# Designing a minibinder against CopC

The binder covers a stretch of β-strands on the copper resistance protein CopC from Alphaproteobacteria, a surface where nonpolar side chains lie among lysines and arginines.

Target sequence: MNGLTSMNRLAFARYLTIALLTGVTTLYLAAAAMAHSPLSKSMPADGETVSSTPAELQLQFRGEAKLVKLSLSQDGTDIPLGDSHLMQIATQHVVALPALSAGSFEVRWRALSADGHVIKGNFDFTVGE

Starting binder, 63 residues: QSYEENLRKLKRILEKYPGAMEIYEIFKEMMRKKGMTDTGSPEFIAKAYKFMADLFLEPSEQQ

Co-folded model of the target and the binder:
């Protein structure tokens, strides 16, 4: 705490400036990554545990998208959904579900955005007892 | 060989999946806007197969 008192004040100010800039840059990069996600939300939400069987999936995209493929699996076993919900262009897609048992589920989706890009992703949910 | 295989695979997607012809028409219009109008060329067929496979096929179904 001695010998370098004036240097410590300047070094401390520079470290605070660098730390602030680093923190702001990190926050900006995280926000930019979130802004590039094509699926803005889902119901059930990704990682959600629900206490009752959902009657439907809801997929909300950031813009209009044509849903081309949607699959649901439980513990690696595909659950048929039919195709009546496919090829619709919308920002929100609502897909009726069959009766589901308790367990873990994965939803995988593929869509064509209004500007012609292939977008795809997945989310998971769990149905409790 | 590569052309004929890509063309065969593309035709299989178009025949198997509902809505695939509509998507292929959209792809052709996208390519036309970029100046690629020869839909019979090996380059076009390869790009079309890749685009359609990425939408319709599982990774295990692709080469």
């Amino acid at each position: 705490m001695n010998g370098l008192t004036s240097m410590n004040r300047l070094a401390f100010a520079r470290y605070l400036t660098i730390a602030l800039l680093t923190g702001v840059t990190t926050l900006y990069l995280a926000a930019a990554a979130m802004a590039h996600s094509p699926l803005s939300k889902s119901m059930p939400a990704d990682g959600e545990t629900v206490s009752s069987t959902p009657a439907e999936l809801q997929l909300q995209f950031r813009g209009e998208a044509k849903l081309v493929k949607l699959s649901l699996s439980q513990d690696g076993t595909d659950i048929p959904l039919g195709d009546s919900h496919l090829m619709q262009i919308a920002t929100q897609h609502v897909v009726a579900l069959p009766a589901l048992s308790a367990g873990s589920f994965e939803v995988r989706w593929r869509a064509l955005s209004a500007d012609g890009h292939v977008i795809k992703g997945n989310f998971d949910f769990t149905v409790g007892e | 060989q590569s052309y004929e295989e890509n063309l065969r695979k593309l035709k299989r997607i178009l025949e198997k999946y509902p809505g695939a012809m509509e998507i292929y028409e959209i792809f052709k219009e996208m390519m036309r806007k970029k100046g690629m109008t020869d839909t019979g060329s090996p380059e076009f067929i390869a790009k079309a197969y890749k685009f359609m496979a990425d939408l319709f096929l599982e990774p295990s179904e692709q080469q």

All structures and binding outcomes here are computed predictions, not measurements. Each new design is made from, and compared with, the best so far, called the working design. Mutations are always in the binder.

## Y to E at position 17, P to R at position 59

Is the effect of these mutations on affinity positive, negative or null?

Prediction: strongly positive. Loop residue Y17 has no stable contact, whereas E17 forms a salt bridge with target K69, replacing binder E58 as its partner. P59 grazes target R110, while R59 holds nothing. The new charge pair plausibly helps, though neither mutation is tested alone. Both carry forward.

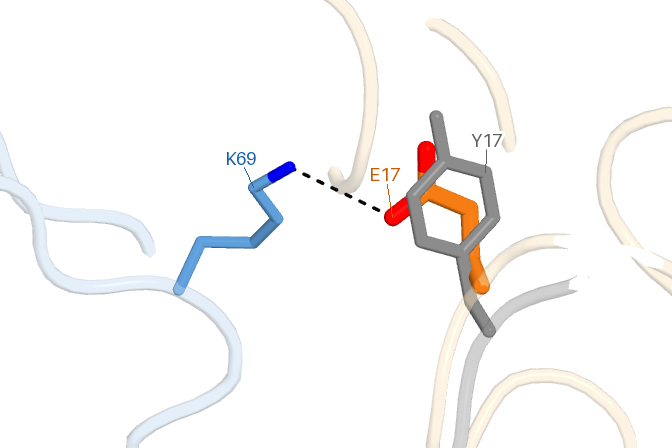
Y to E at position 17 beside target K69, with the old side chain gray, the new one orange and target residues blue. These views use one predicted model apiece and draw its polar contacts as dashes; the text goes by what most predictions agree on, which may be fewer bonds.

## I to M at position 23, R to P at position 59

Does this pair impair binding?

Prediction: no, it improves binding. In helix 2, I23 touches target V68 and M87; the longer, flexible M23 also reaches K66 and L112, while binder I26 loses L112. The restored P59 again only brushes target R110. Broader packing is a likely explanation, and both mutations stay.

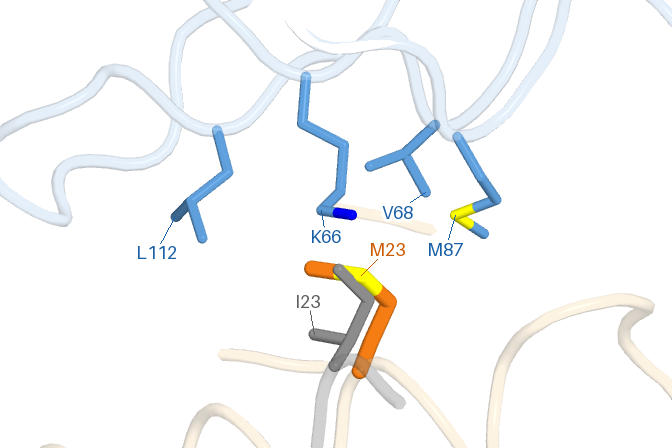
I to M at position 23, with target K66, V68, M87 and L112.

## Q to N at position 62

Does this mutation make a worse binder than the working design?

Prediction: no, it binds about the same. Neither amide holds a lasting contact from this spot near the chain's end, so shortening it probably matters little. Q62 stays.

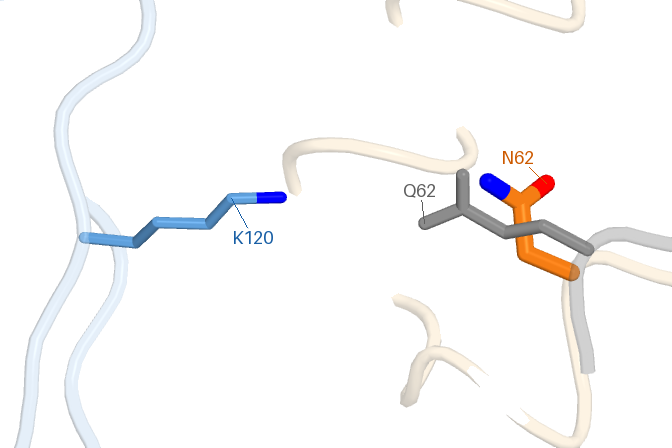
Q to N at position 62, with target K120.

## E to K at position 58

Does this mutation raise affinity, lower it or leave it unchanged?

Prediction: it lowers affinity sharply. Loop residue E58 forms salt bridges with target R108 and R110. Lysine makes neither, and binder L57 loses its backbone hydrogen bond to R110. The two arginines appear to need a negative partner, and E58 is kept.

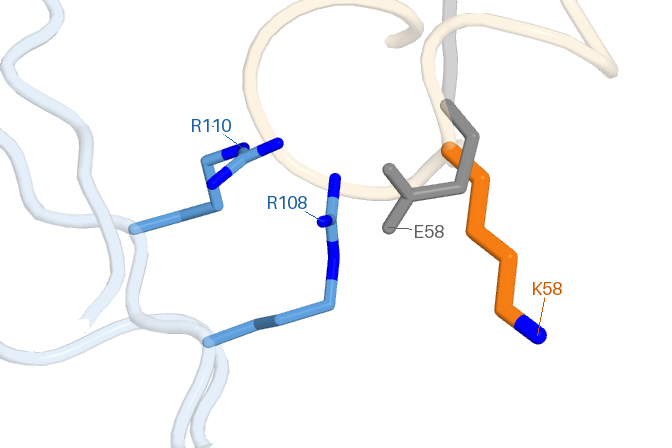
E to K at position 58, with target R108 and R110.

## M to V at position 23, E to D at position 58

Is binding harmed by these mutations?

Prediction: yes, binding is impaired. V23 keeps target V68 and M87 but loses K66 and L112, although binder I26 regains L112. D58 bridges only to target R108. Both side chains are shorter, so lost reach at either could be responsible. Neither is adopted.

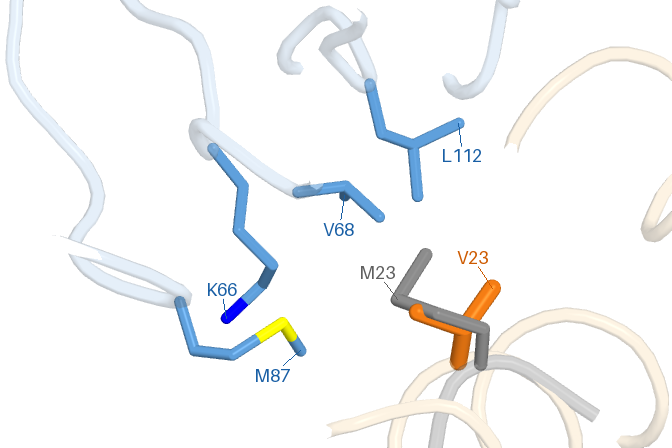
M to V at position 23, with target K66, V68, M87 and L112.

## E to N at position 22, I to L at position 26

Is the binder worse after these mutations?

Prediction: yes, it binds far worse. In helix 2, E22 pairs with target K66 and lies against M87; neutral N22 does neither. Position 26 shifts from target K66 to L112, and binder D54 loses its salt bridge with target K120. The missing charge pairs may explain the drop. Both mutations are discarded.

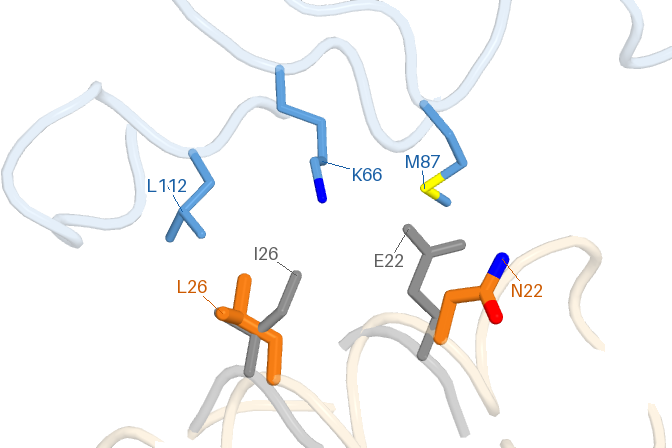
E to N at position 22 and I to L at position 26, with target K66, M87 and L112.

## E to I at position 17, L to H at position 57

Is the effect on affinity positive, negative or null?

Prediction: strongly negative. In the working design, E17 pairs with target K69 and the backbone of loop residue L57 hydrogen-bonds to target R110. The mutant cannot be placed reliably, so its contacts are unknown. Isoleucine cannot form a salt bridge, but histidine may share the blame. Neither is kept.

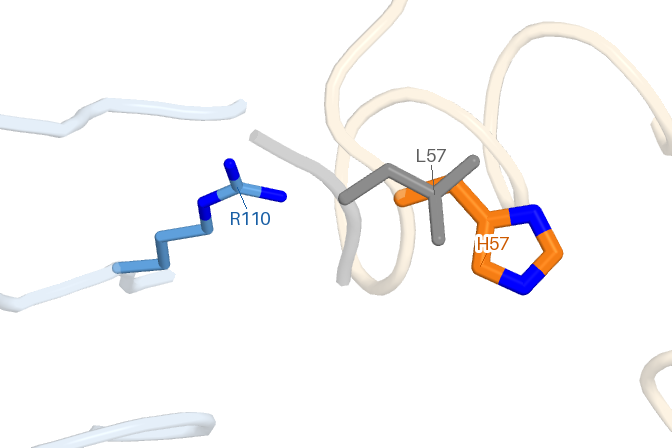
L to H at position 57, with target R110.

## L to E at position 55

Does this mutation impair binding?

Prediction: yes, severely. From helix 3, L55 rests against target V68 and V118. With glutamate, no dependable binding arrangement emerges. Burying a charge against two valines is probably too costly, even on a surface rich in positive residues. L55 remains.

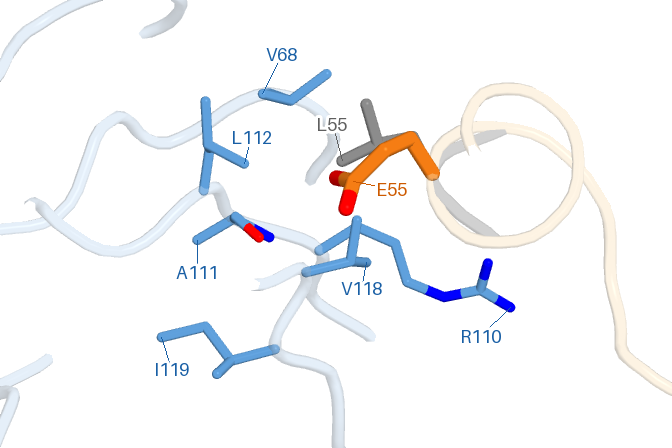
L to E at position 55, laid onto the earlier design's pose, with target V68, R110, A111, L112, V118 and I119.

## E to P at position 17, F to M at position 51

Does this design bind worse than the working design?

Prediction: yes, far worse. P17 gives up target K69, which binder E58 picks up. In helix 3, F51 sits against target L112 and V118, but M51 only skims them. Binder M23 also loses target K66. The lost charge, the thinner packing or both may be at fault, and the pair is dropped.

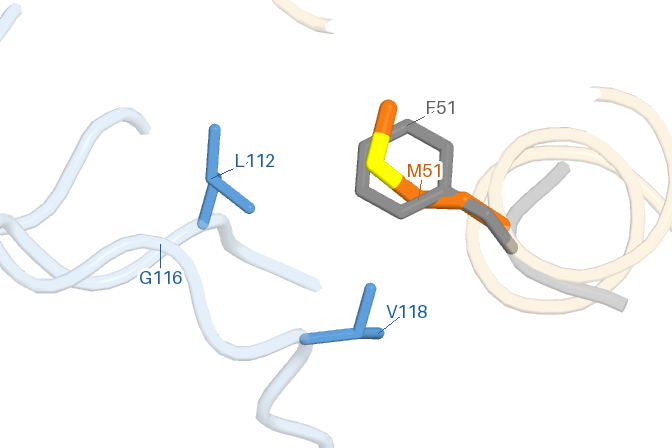
F to M at position 51, with target L112, G116 and V118.

## P to Y at position 18

Which way, if any, does this mutation move affinity?

Prediction: upward. Loop residue P18 hardly reaches target M87, while Y18 lies against D83 and L86 in a target loop. The large ring probably helps by covering additional surface. Y18 joins the working design.

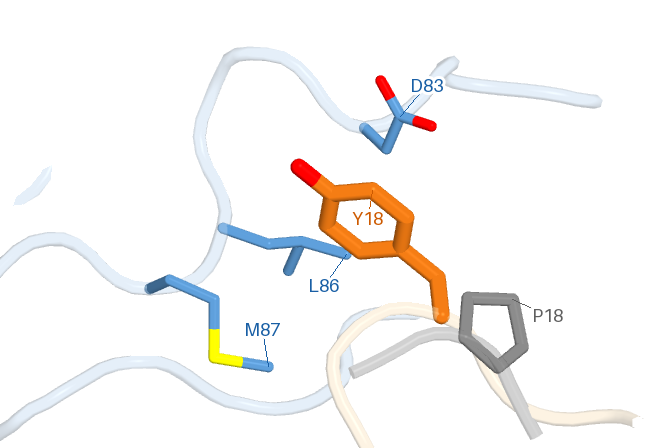
P to Y at position 18, with target D83, L86 and M87.

## M to Y at position 30, F to L at position 51

Do these mutations weaken binding?

Prediction: yes, greatly. Before the change, M30 in helix 2 lies over target G116, and F51 covers target L112 and V118. Afterward, the binder's position is too uncertain to read contacts. Tyrosine might crowd the glycine, or leucine might underfill the ring's space. Neither carries forward.

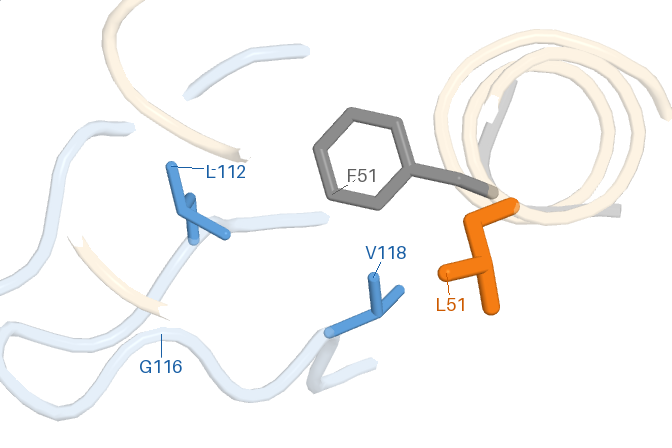
F to L at position 51, with target L112, G116 and V118.

## E to T at position 17, F to H at position 56

Is this a poorer binder than the working design?

Prediction: yes, much poorer. E17 pairs with target K69, while F56 in helix 3 touches target V68 and hydrogen-bonds to K69 through its backbone. The mutant has no trustworthy placement. Both mutations alter partners of K69, which may matter, but their effects cannot be separated. Both are set aside.

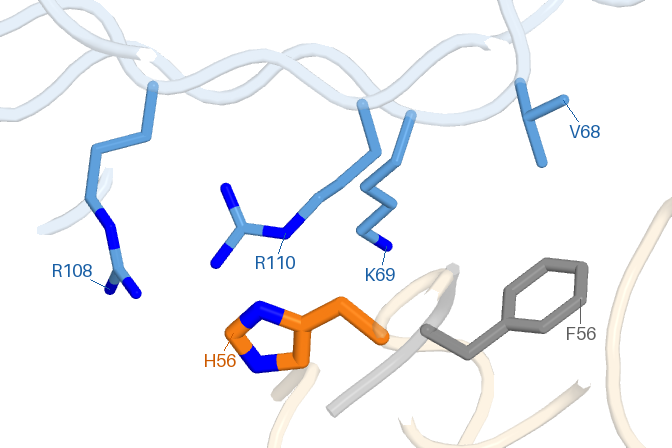
F to H at position 56, with target V68, K69, R108 and R110.

## E to V at position 22, M to E at position 23

Is the effect of this pair positive, negative or null?

Prediction: negative, by a wide margin. V22 loses target K66 and M87. E23 takes over the K66 salt bridge but gives up methionine's packing, and binder M30 leaves target G116. Binder Y18 and F56 now reach M87, yet this and the relocated charge seem not to compensate. E22 and M23 stay.

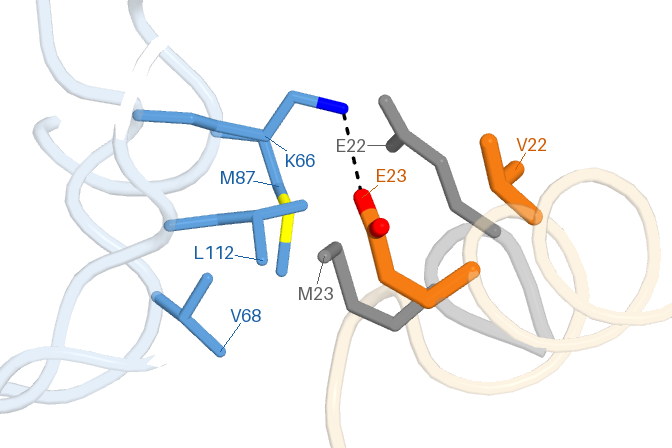
E to V at position 22 and M to E at position 23, with target K66, V68, M87 and L112.

## Y to E at position 18, E to R at position 58

Is binding impaired by these mutations?

Prediction: yes, heavily. E18 loses target L86 and puts a negative charge beside D83. R58 finds target D78, but trades both arginine salt bridges for a like charge near R108, and binder L57 loses its bond to target R110. Repulsion at either site could contribute. The working design is unchanged.

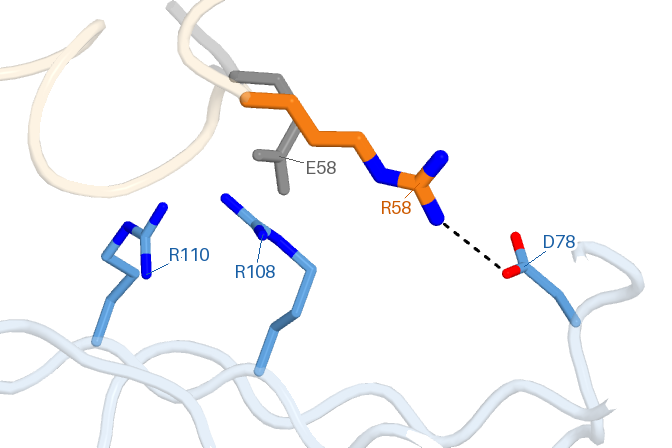
E to R at position 58, with target D78, R108 and R110.

## Y to V at position 18, F to Y at position 51

Does the binder fare worse with these mutations?

Prediction: yes, it binds far worse. V18 still touches target D83 and L86. Y51 keeps target V118 but loses L112, and binder M23 loses target K66. A hydroxyl may suit this nonpolar patch poorly, or valine may cover too little; the contacts do not settle it. Neither is retained.

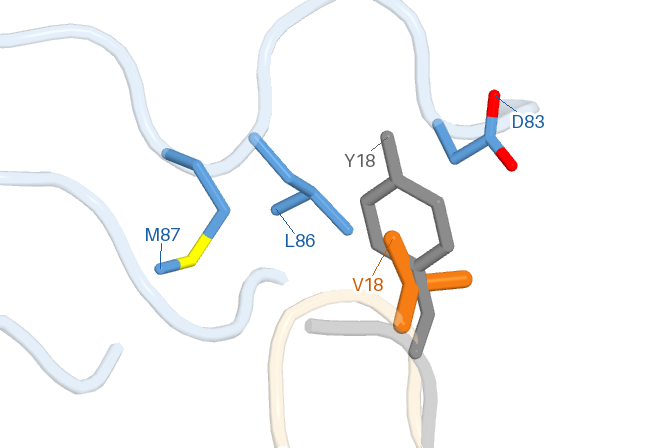
Y to V at position 18, with target D83, L86 and M87.

## F to M at position 56

Is this mutation's effect on affinity positive, negative or null?

Prediction: negative. M56 still touches target V68 but loses the backbone hydrogen bond to K69. Binder D54 also loses target V118 and K120, while binder Y18 and L55 gain target M87 and A111, respectively. The rigid ring may help seat helix 3. F56 stays.

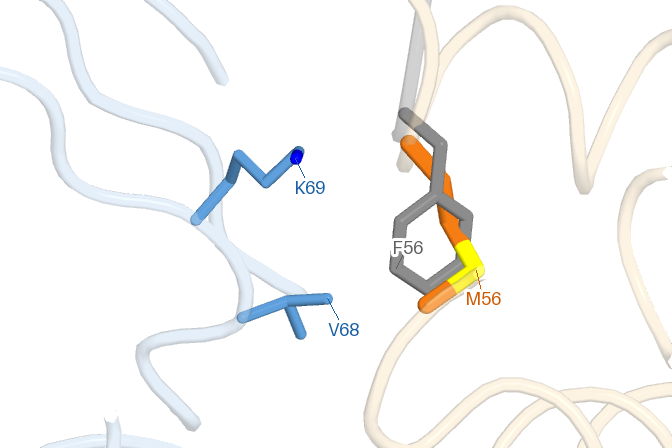
F to M at position 56, with target V68 and K69.

## The final design

The best design carries Y to E at position 17, P to Y at position 18 and I to M at position 23. It is predicted to bind far better than the start, with a confidently modelled interface.

Final sequence: QSYEENLRKLKRILEKEYGAMEMYEIFKEMMRKKGMTDTGSPEFIAKAYKFMADLFLEPSEQQ

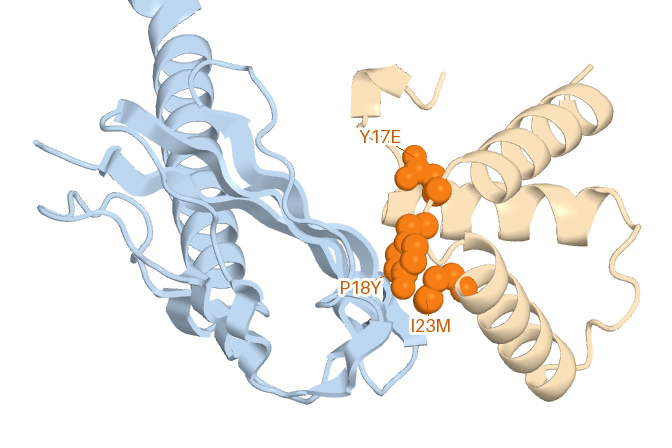
The final complex, with the target pale blue, the binder pale orange and side chains that differ from the start as orange spheres.

## What this target wants

The predictions favor a nonpolar center. Binder M23, F51, L55 and F56 together cover target V68, M87, L112 and V118, with M30 over target G116. The preferred shapes are a long, flexible chain at 23, leucine at 55 and phenylalanine at 51 and 56. Tyrosine at 18 extends the interface to target D83 and L86.

Around that center, they favor acids facing the target's positive residues: binder E17 with K69, E22 with K66, D54 with K120, and E58 with R108 and R110. The backbones of binder D54 and L57 also bond to target R110.

The clearest things to avoid are a charge at 55, a positive residue at 58 and methionine in place of the ring at 56. Removing the acids at 17 or 22, shortening 23 or 58, putting an acid at 18 and replacing F51 also look unfavorable, though that evidence comes only from paired mutations.